The target is a DUF305 domain-containing protein, and the sequence used here may cover only one domain of it. Its binding site is a largely helical surface with hydrophobic side chains, histidines and charged groups.

Target sequence: MTRTSFALAALLAIGLSAGAAQAQQHHGHGSPAASTSSDSAATKAYREANTKMHKNMDLAFTGDADADFVRGMIPHHQGAIDMAKVVLAHGKDPEIRKLAEGVIREQEKEIAMMQDWLKKNGK

The starting design is a three-helix minibinder of 64 residues: SDDDRFFGYMTLYVKAYIKYKKNGGAPKYRREMDAYLQKMEEIAKNDPSGEFKFFIWFLAFTFS

Structure prediction before any mutation:
């Protein structure tokens, strides 16, 4: 197989910007409440975003380490944005919503930089 | 549903990550993150599509 599963991409360093928020320790253990007879709208949206990201990250590596990194990182970043949009559409926790807003803002900037790099380098 | 439970544990994992970052990377919050990821792995064992295994990789890579 010439395509590498996402195991190779696991060696790439990726940082997400952490949103600033006041820390409050919580020691609870939690189990989420199960949904009733069908998946929630949020769950369906998350599954759709995950499937799209998985497909778009299934890249053939070319042997150009710089271009292969950039090409793999763009769909990763888009997937993070898509998940953050699900949070903003369906989520209620203010701290998670703030993280999601930061993810969109920062990841859009990084995608633009990576797309510009590809253009400048003829890739 | 198993899908609702899976993404419910993802939410708890992200909450634990926020605590981890706010508390200077204190190990107890990393252990909390790992515990929720294990719950997701158990659900993923019964997902023949492999999409949940990919998503677990994505979360672990993104929030490492």
């Amino acid at each position: 197989m010439t395509r590498t599963s996402f195991a190779l991409a696991a060696l790439l360093a990726i940082g997400l910007s952490a949103g600033a928020a006041q820390a409050q320790q919580h020691h609870g253990h939690g189990s989420p409440a199960a949904s009733t007879s069908s998946d929630s709208a949020a769950t369906k949206a998350y599954r759709e975003a995950n499937t799209k990201m998985h497909k778009n990250m299934d890249l053939a590596f070319t042997g150009d380490a710089d271009a292969d990194f950039v090409r793999g990182m763009i769909p990763h970043h888009q997937g993070a944005i898509d998940m953050a949009k699900v949070v903003l559409a369906h989520g209620k926790d203010p701290e998670i919503r703030k993280l999601a807003e930061g993810v969109i803002r920062e990841q859009e900037k990084e995608i633009a930089m990576m797309q510009d790099w590809l253009k400048k380098n003829g890739k | 549903s198993d899908d609702d439970r899976f993404f419910g544990y993802m939410t708890l994992y992200v909450k634990a990550y926020i605590k981890y970052k706010k508390n200077g990377g204190a190990p107890k919050y990393r252990r909390e993150m790992d515990a929720y990821l294990q719950k997701m792995e158990e659900i993923a064992k019964n997902d023949p599509s492999g999409e949940f295994k990919f998503f677990i990789w994505f979360l672990a890579f993104t929030f490492s």

All structures and outcomes here are computed rather than measured, with the effect of each change inferred from the predicted interface.

At the start, the binder's first helix reaches from target Asp39, Thr43, Tyr46 and Arg47 to target Asp93, Glu95, Ile96 and Leu99. Its third helix lays aromatic side chains against target residues including Met53, His54, Met57, His76 and Met83. Each design is built on and compared with the baseline, the best design up to that point.

Next to the starting baseline, the Val14→Leu/Phe61→Ser variant is predicted to bind the target far better. In the binder's third helix, Phe61 rests against target His76, whereas the small, polar Ser61 hydrogen-bonds to it. In the first helix, Val14 only grazes target Leu99, and Leu14 lightly brushes Ile96 as well. The binder also shifts, bringing its Trp57 onto target His76 and its Phe63 onto target Leu99 and Val103. Removing the ring may let it settle more closely, although the two changes cannot be credited separately. Both are carried forward.

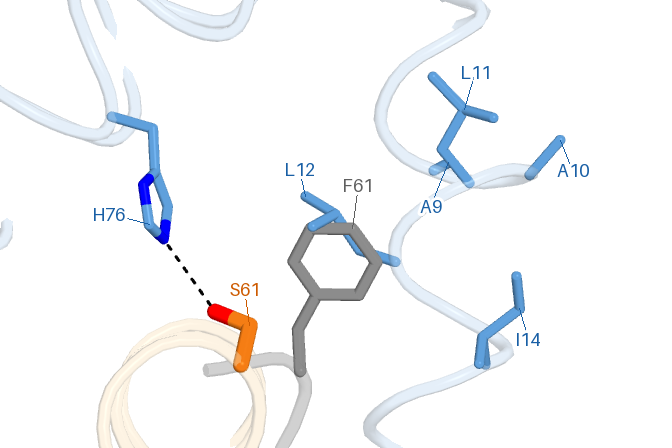
Phe61→Ser beside target His76, with the old side chain in gray, the new one in orange and target residues in blue. These views use one predicted model apiece and draw its polar contacts as dashes; the description keeps to bonds found in a majority of the models.

In predicted binding, the Asp4→Phe/Glu51→Asp/Phe54→Leu variant is severely impaired. In the baseline, Asp4 in the first helix hydrogen-bonds to target Ser35 and Thr43. In the third helix, Glu51 has a backbone hydrogen bond with target Asn50, and Phe54 covers target Met53, His54 and Met57. The variant cannot be placed reliably, so its contacts are unknown. A phenylalanine side chain cannot make aspartate's hydrogen bonds, and leucine offers less surface than a ring, but any of the changes could be responsible. None is kept.

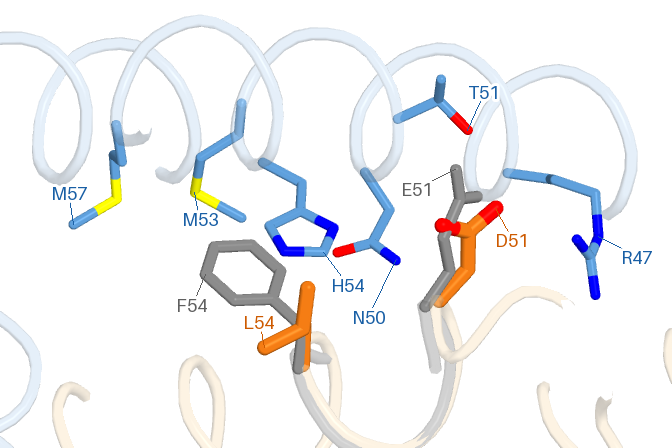
Phe54→Leu and Glu51→Asp overlaid on the baseline pose, near target Asn50, Met53, His54 and Met57.

The complex formed with the binder bearing Phe58→Leu is likely to be far looser than the baseline's, as modelled. Phe58, in the third helix, sits against target Met53, Gly79, Ala80 and Met83. Leucine picks up target His76 but no longer reaches Met83, and the repositioned binder loses the hydrogen bond from its Thr62 to His76. The small glycine and alanine probably leave a hollow that a flat ring fills better than a branched chain. Phe58 stays.

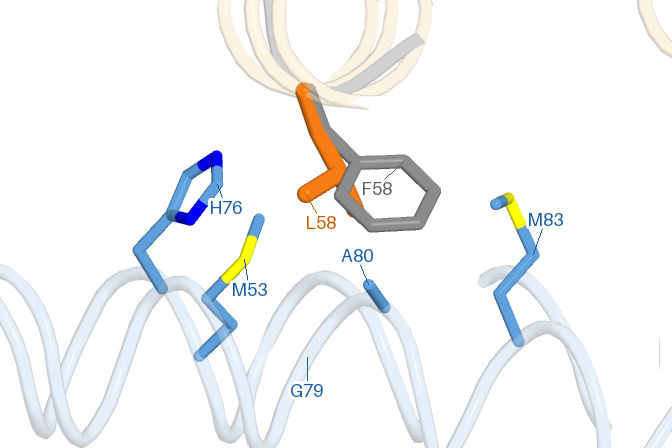
Phe58→Leu among target Met53, His76, Gly79, Ala80 and Met83.

The binder carrying Asp3→Glu/Leu12→Tyr/Ile18→Met is predicted to underperform the baseline by a wide margin. All three lie in the first helix. Glu3 preserves the salt bridge to target Arg47 and adds contact with Thr43, while position 12 only skims the target near Gly30 and Pro32 in either form. Met18 retains target Glu95 and Leu99 but gives up Ile96, and the pose moves. Branched isoleucine may fit this patch better than flexible methionine, though the contacts hardly explain so large a drop. The baseline stands.

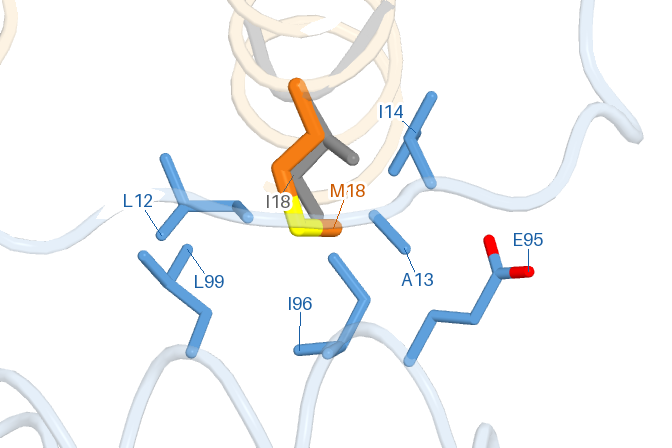
Ile18→Met with target Glu95, Ile96 and Leu99.

Relative to the baseline, Arg31→Gln/Glu32→Val/Phe52→His is expected to make a better binder. In the second helix, position 31 loses a glancing contact with target Gln25, and position 32 has no lasting contact before or after. In the third helix, Phe52 leans on target Arg47, which His52 does not. The binder shifts, but these contacts do not account for the gain. All three changes enter the baseline.

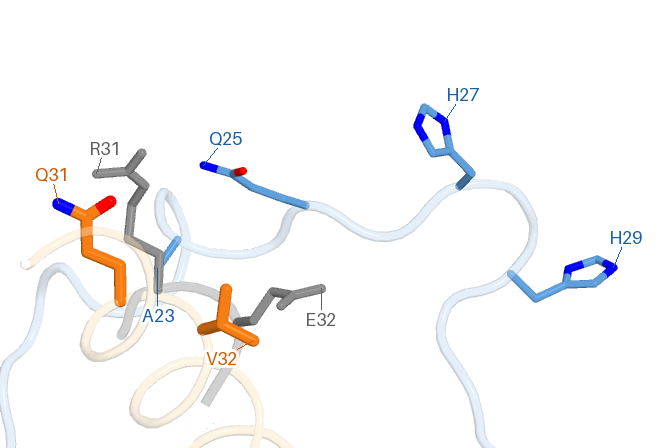
Arg31→Gln and Glu32→Val with target Ala23, Gln25, His27 and His29.

Next to this baseline, the Phe7→Tyr/Lys22→Leu variant is predicted to bind about equally well. In the first helix, Tyr7 keeps the ring's contacts with target Thr43 and Tyr46 and also reaches Arg47 in an altered pose. At the helix's far end, Leu22 forfeits the salt bridge from Lys22 to target Glu95. Either both changes matter little or their effects cancel. Neither is adopted.

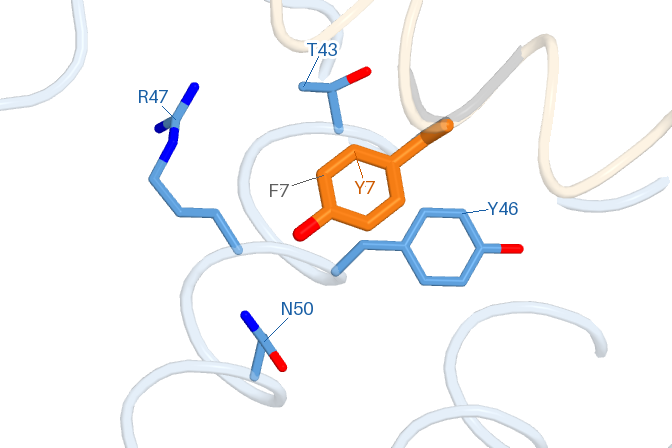
Phe7→Tyr beside target Thr43, Tyr46, Arg47 and Asn50.

In computed binding, the Phe63→Ile variant is impaired. Phe63, in the binder's C-terminal tail, lies on target Leu99 and Val103. Isoleucine holds no persistent contact there, and the binder moves. Hydrophobicity alone seems insufficient, with the ring's reach probably needed to meet this patch. Phe63 is retained.

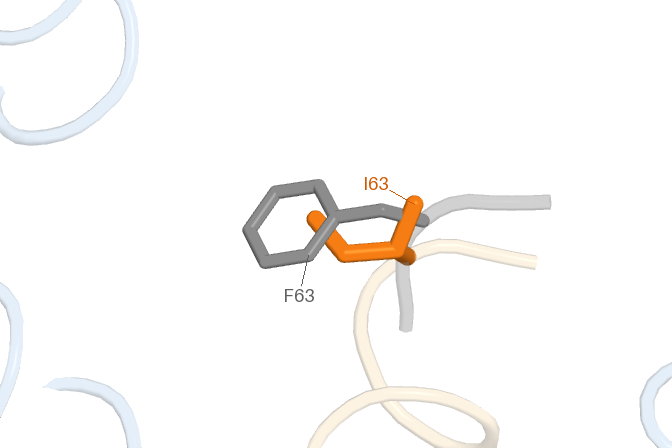
Phe63→Ile, with no target residue near enough to be drawn.

The complex formed with the binder bearing Asp3→Ile/Asp4→Thr is predicted to be much looser than the baseline's. The start of the first helix loses both the Asp3 salt bridge to target Arg47 and the Asp4 hydrogen bond to target Thr43. Ile3 merely brushes that region, and Thr4 finds no stable partner. As the pose changes, binder Glu51 leaves target His54 and pairs with Arg47. The aspartates appear to anchor this end of the helix on a polar surface, though their separate shares are unknown. Both stay.

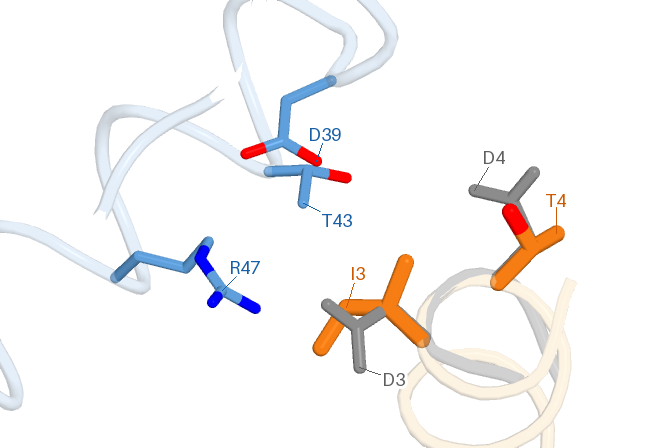
Asp3→Ile and Asp4→Thr near target Asp39, Thr43 and Arg47.

The binder carrying Phe54→Tyr falls far short of the baseline in modelled binding. Phe54 nestles among target Asn50, Met53, His54 and Met57, while the variant has no dependable bound arrangement. Since tyrosine adds only a hydroxyl, the likely inference is that this methionine-lined spot lacks either room or a hydrogen-bond partner for it. The change is dropped.

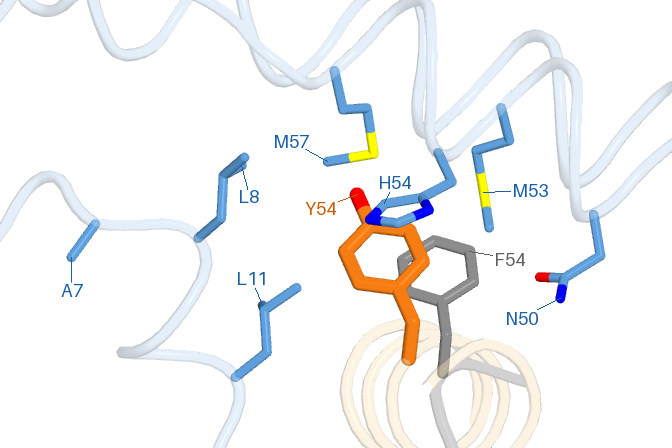
Phe54→Tyr with target Asn50, Met53, His54 and Met57.

Relative to the baseline, Lys39→Arg/Phe58→Tyr gives a far poorer predicted binder. Lys39, in the second helix, only just meets target Gln24, whereas Phe58 presses into target Met53, Ala80 and Met83. The variant's placement is too uncertain to yield contacts. A hydroxyl in that nonpolar hollow is the more plausible cause, given the position's sensitivity to leucine, but it is not tested alone. Neither change is kept.

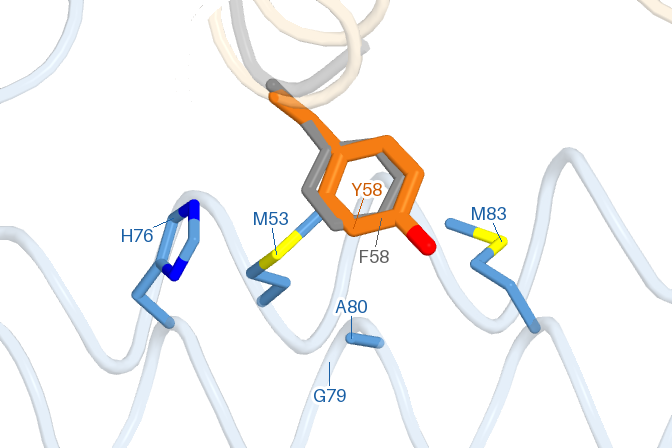
Phe58→Tyr overlaid on the baseline pose, among target Met53, His76, Gly79, Ala80 and Met83.

Next to the baseline, the Gln31→Arg/Gln38→Glu/Glu51→Asp variant is expected to bind worse. Second-helix positions 31 and 38 have no sustained target contact in either design. Asp51 keeps the hydrogen bonds with target Asn50 and His54 and adds one to Thr51, but lacks glutamate's packing against His54. Binder Phe7 meets target Arg47 as the pose adjusts. Glutamate's extra methylene may be useful, although Asp51 only ever appears alongside other changes. The baseline is unchanged.

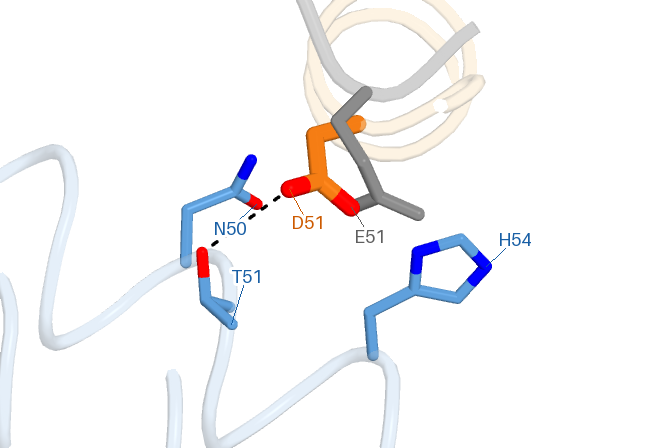
Glu51→Asp beside target Asn50, Thr51 and His54.

In predicted binding, the Ser61→Trp variant is strongly impaired. The serine's hydrogen bond to target His76 gives way to an indole lying against target Leu11, Met73 and His76. The binder is displaced, and its Phe58 now touches His76 too. Added contact need not mean a better fit: as with the original phenylalanine, a bulky ring here may keep the third helix from seating well. Ser61 stays.

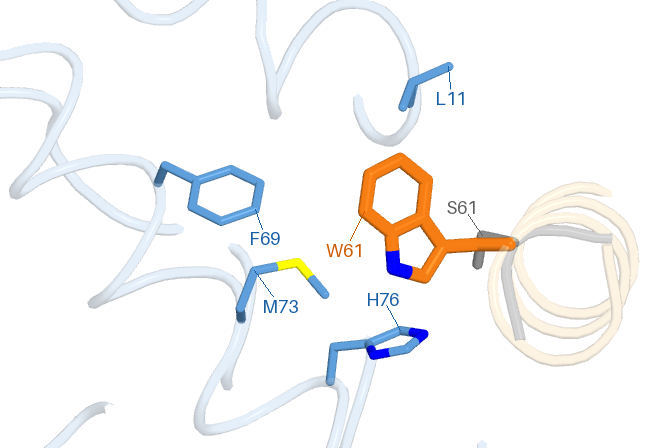
Ser61→Trp with target Leu11, Phe69, Met73 and His76.

The modelled complex with the binder bearing Met10→Val is likely about as tight as the baseline's. Met10, in the first helix, touches target Tyr46, and the shorter valine does not. In the shifted pose, binder Lys15 gains packing against target Asp93. The methionine contact thus seems dispensable or readily compensated. With no clear gain, the baseline keeps Met10.

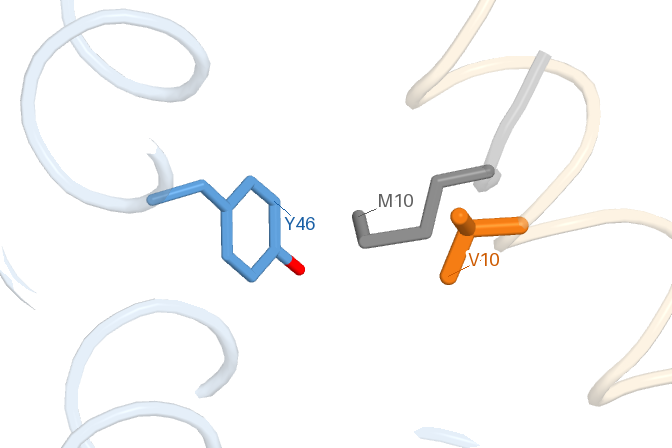
Met10→Val near target Tyr46.

The binder carrying His52→Leu is predicted to outperform the baseline. Where His52 has no regular partner, Leu52 lies against target Arg47, and the accompanying shift lets binder Asp47, in a loop, form a salt bridge with the same arginine. Leucine probably suits the arginine's aliphatic stem while leaving its charged tip accessible. The original Phe52 also touches Arg47, so shape may matter beyond contact alone, but the two are not compared directly. Leu52 is carried forward.

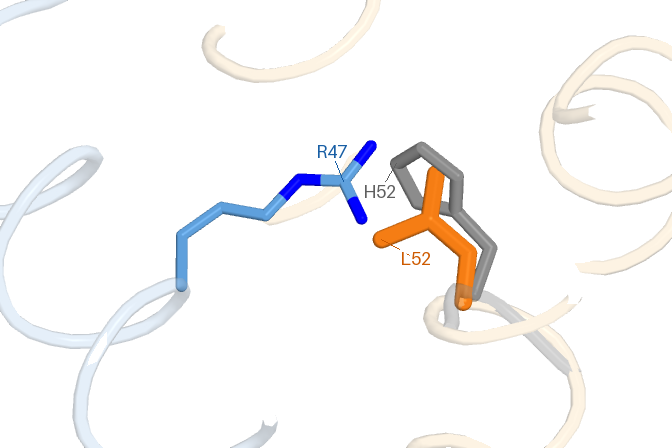
His52→Leu beside target Arg47.

Relative to this baseline, Asp3→Lys/Tyr36→Leu is expected to make a poorer binder. Position 36, in the second helix, does not consistently engage the target either way. Lys3 contacts target Asp39 and Arg47, but replaces a salt bridge with a positive charge close to the arginine. The binder moves, and its Asp47 and Leu52 both lose hold of Arg47. Charge repulsion is a reasonable explanation, though a contribution from Leu36 cannot be excluded. Both changes are set aside.

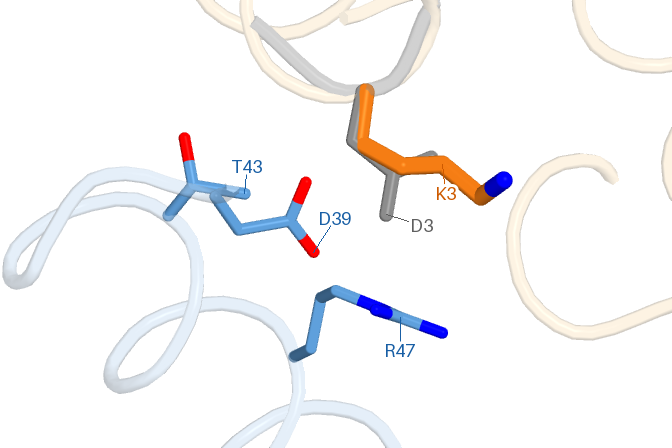
Asp3→Lys with target Asp39, Thr43 and Arg47.

Next to the baseline, the Phe55→Trp variant is predicted to bind far worse. Phe55, in the third helix, fits against target Asn50 and Met83, while tryptophan trades Asn50 for Met53. The surrounding interface rearranges: binder Glu51 exchanges its hydrogen bond to target His54 for interactions with Arg47 and Thr51, and binder Phe58 meets target His76. The larger ring probably pushes the helix out of its preferred position. Phe55 stays.

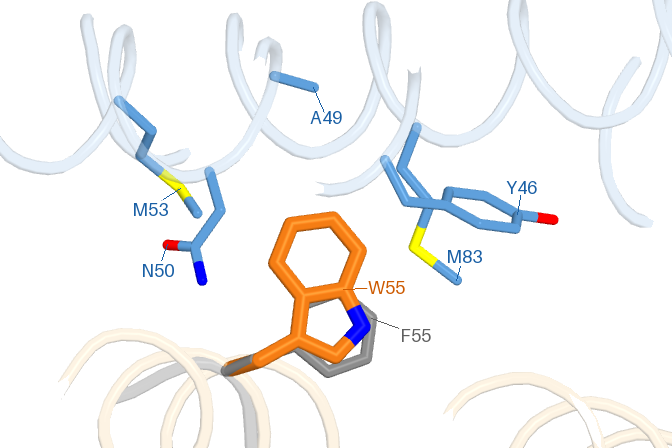
Phe55→Trp among target Tyr46, Ala49, Asn50, Met53 and Met83.

The best design overall carries Val14→Leu/Arg31→Gln/Glu32→Val/Phe52→Leu/Phe61→Ser relative to the start. It is predicted to bind far better than the starting design, and its interface is modelled with confidence.

Final sequence: SDDDRFFGYMTLYLKAYIKYKKNGGAPKYRQVMDAYLQKMEEIAKNDPSGELKFFIWFLASTFS

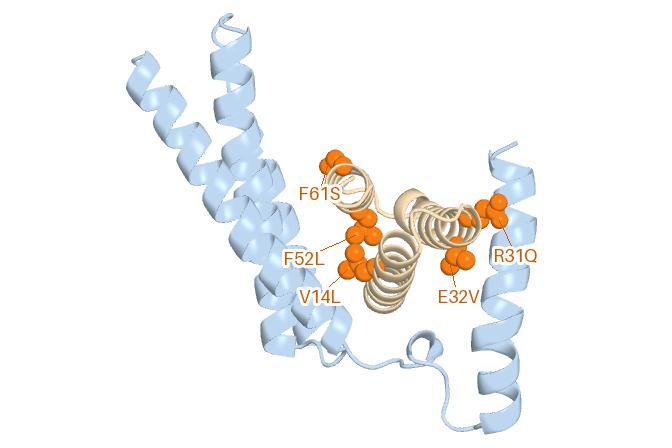
The whole final complex, with the target in pale blue, the binder in pale orange and the side chains that differ from the start as orange spheres.

Against this target, the predictions favor phenylalanines at binder positions 54, 55 and 58, covering the surface around target Asn50, Met53, Ala80 and Met83. The fit appears exacting, since tyrosine at 54, tryptophan at 55 and leucine at 58 each cause a large predicted loss alone. Binder position 63 likewise does better with phenylalanine than isoleucine for reaching target Leu99 and Val103. Beside target His76, the preference is for a small hydrogen-bonding residue at binder position 61, with Trp57 packing nearby.

Around target Arg47, the predictions favor leucine at binder position 52 and aspartates at 3 and 47. On less direct evidence, they also support keeping binder Asp4 for target Thr43, binder Glu51 for target His54, and binder Ile18 for target Ile96 and Leu99. Binder positions 7, 10 and 22 seem more forgiving. The predictions argue against bulk at 61, resizing the central phenylalanines or adding hydroxyls to them, and removing or reversing the negative charge that faces target Arg47.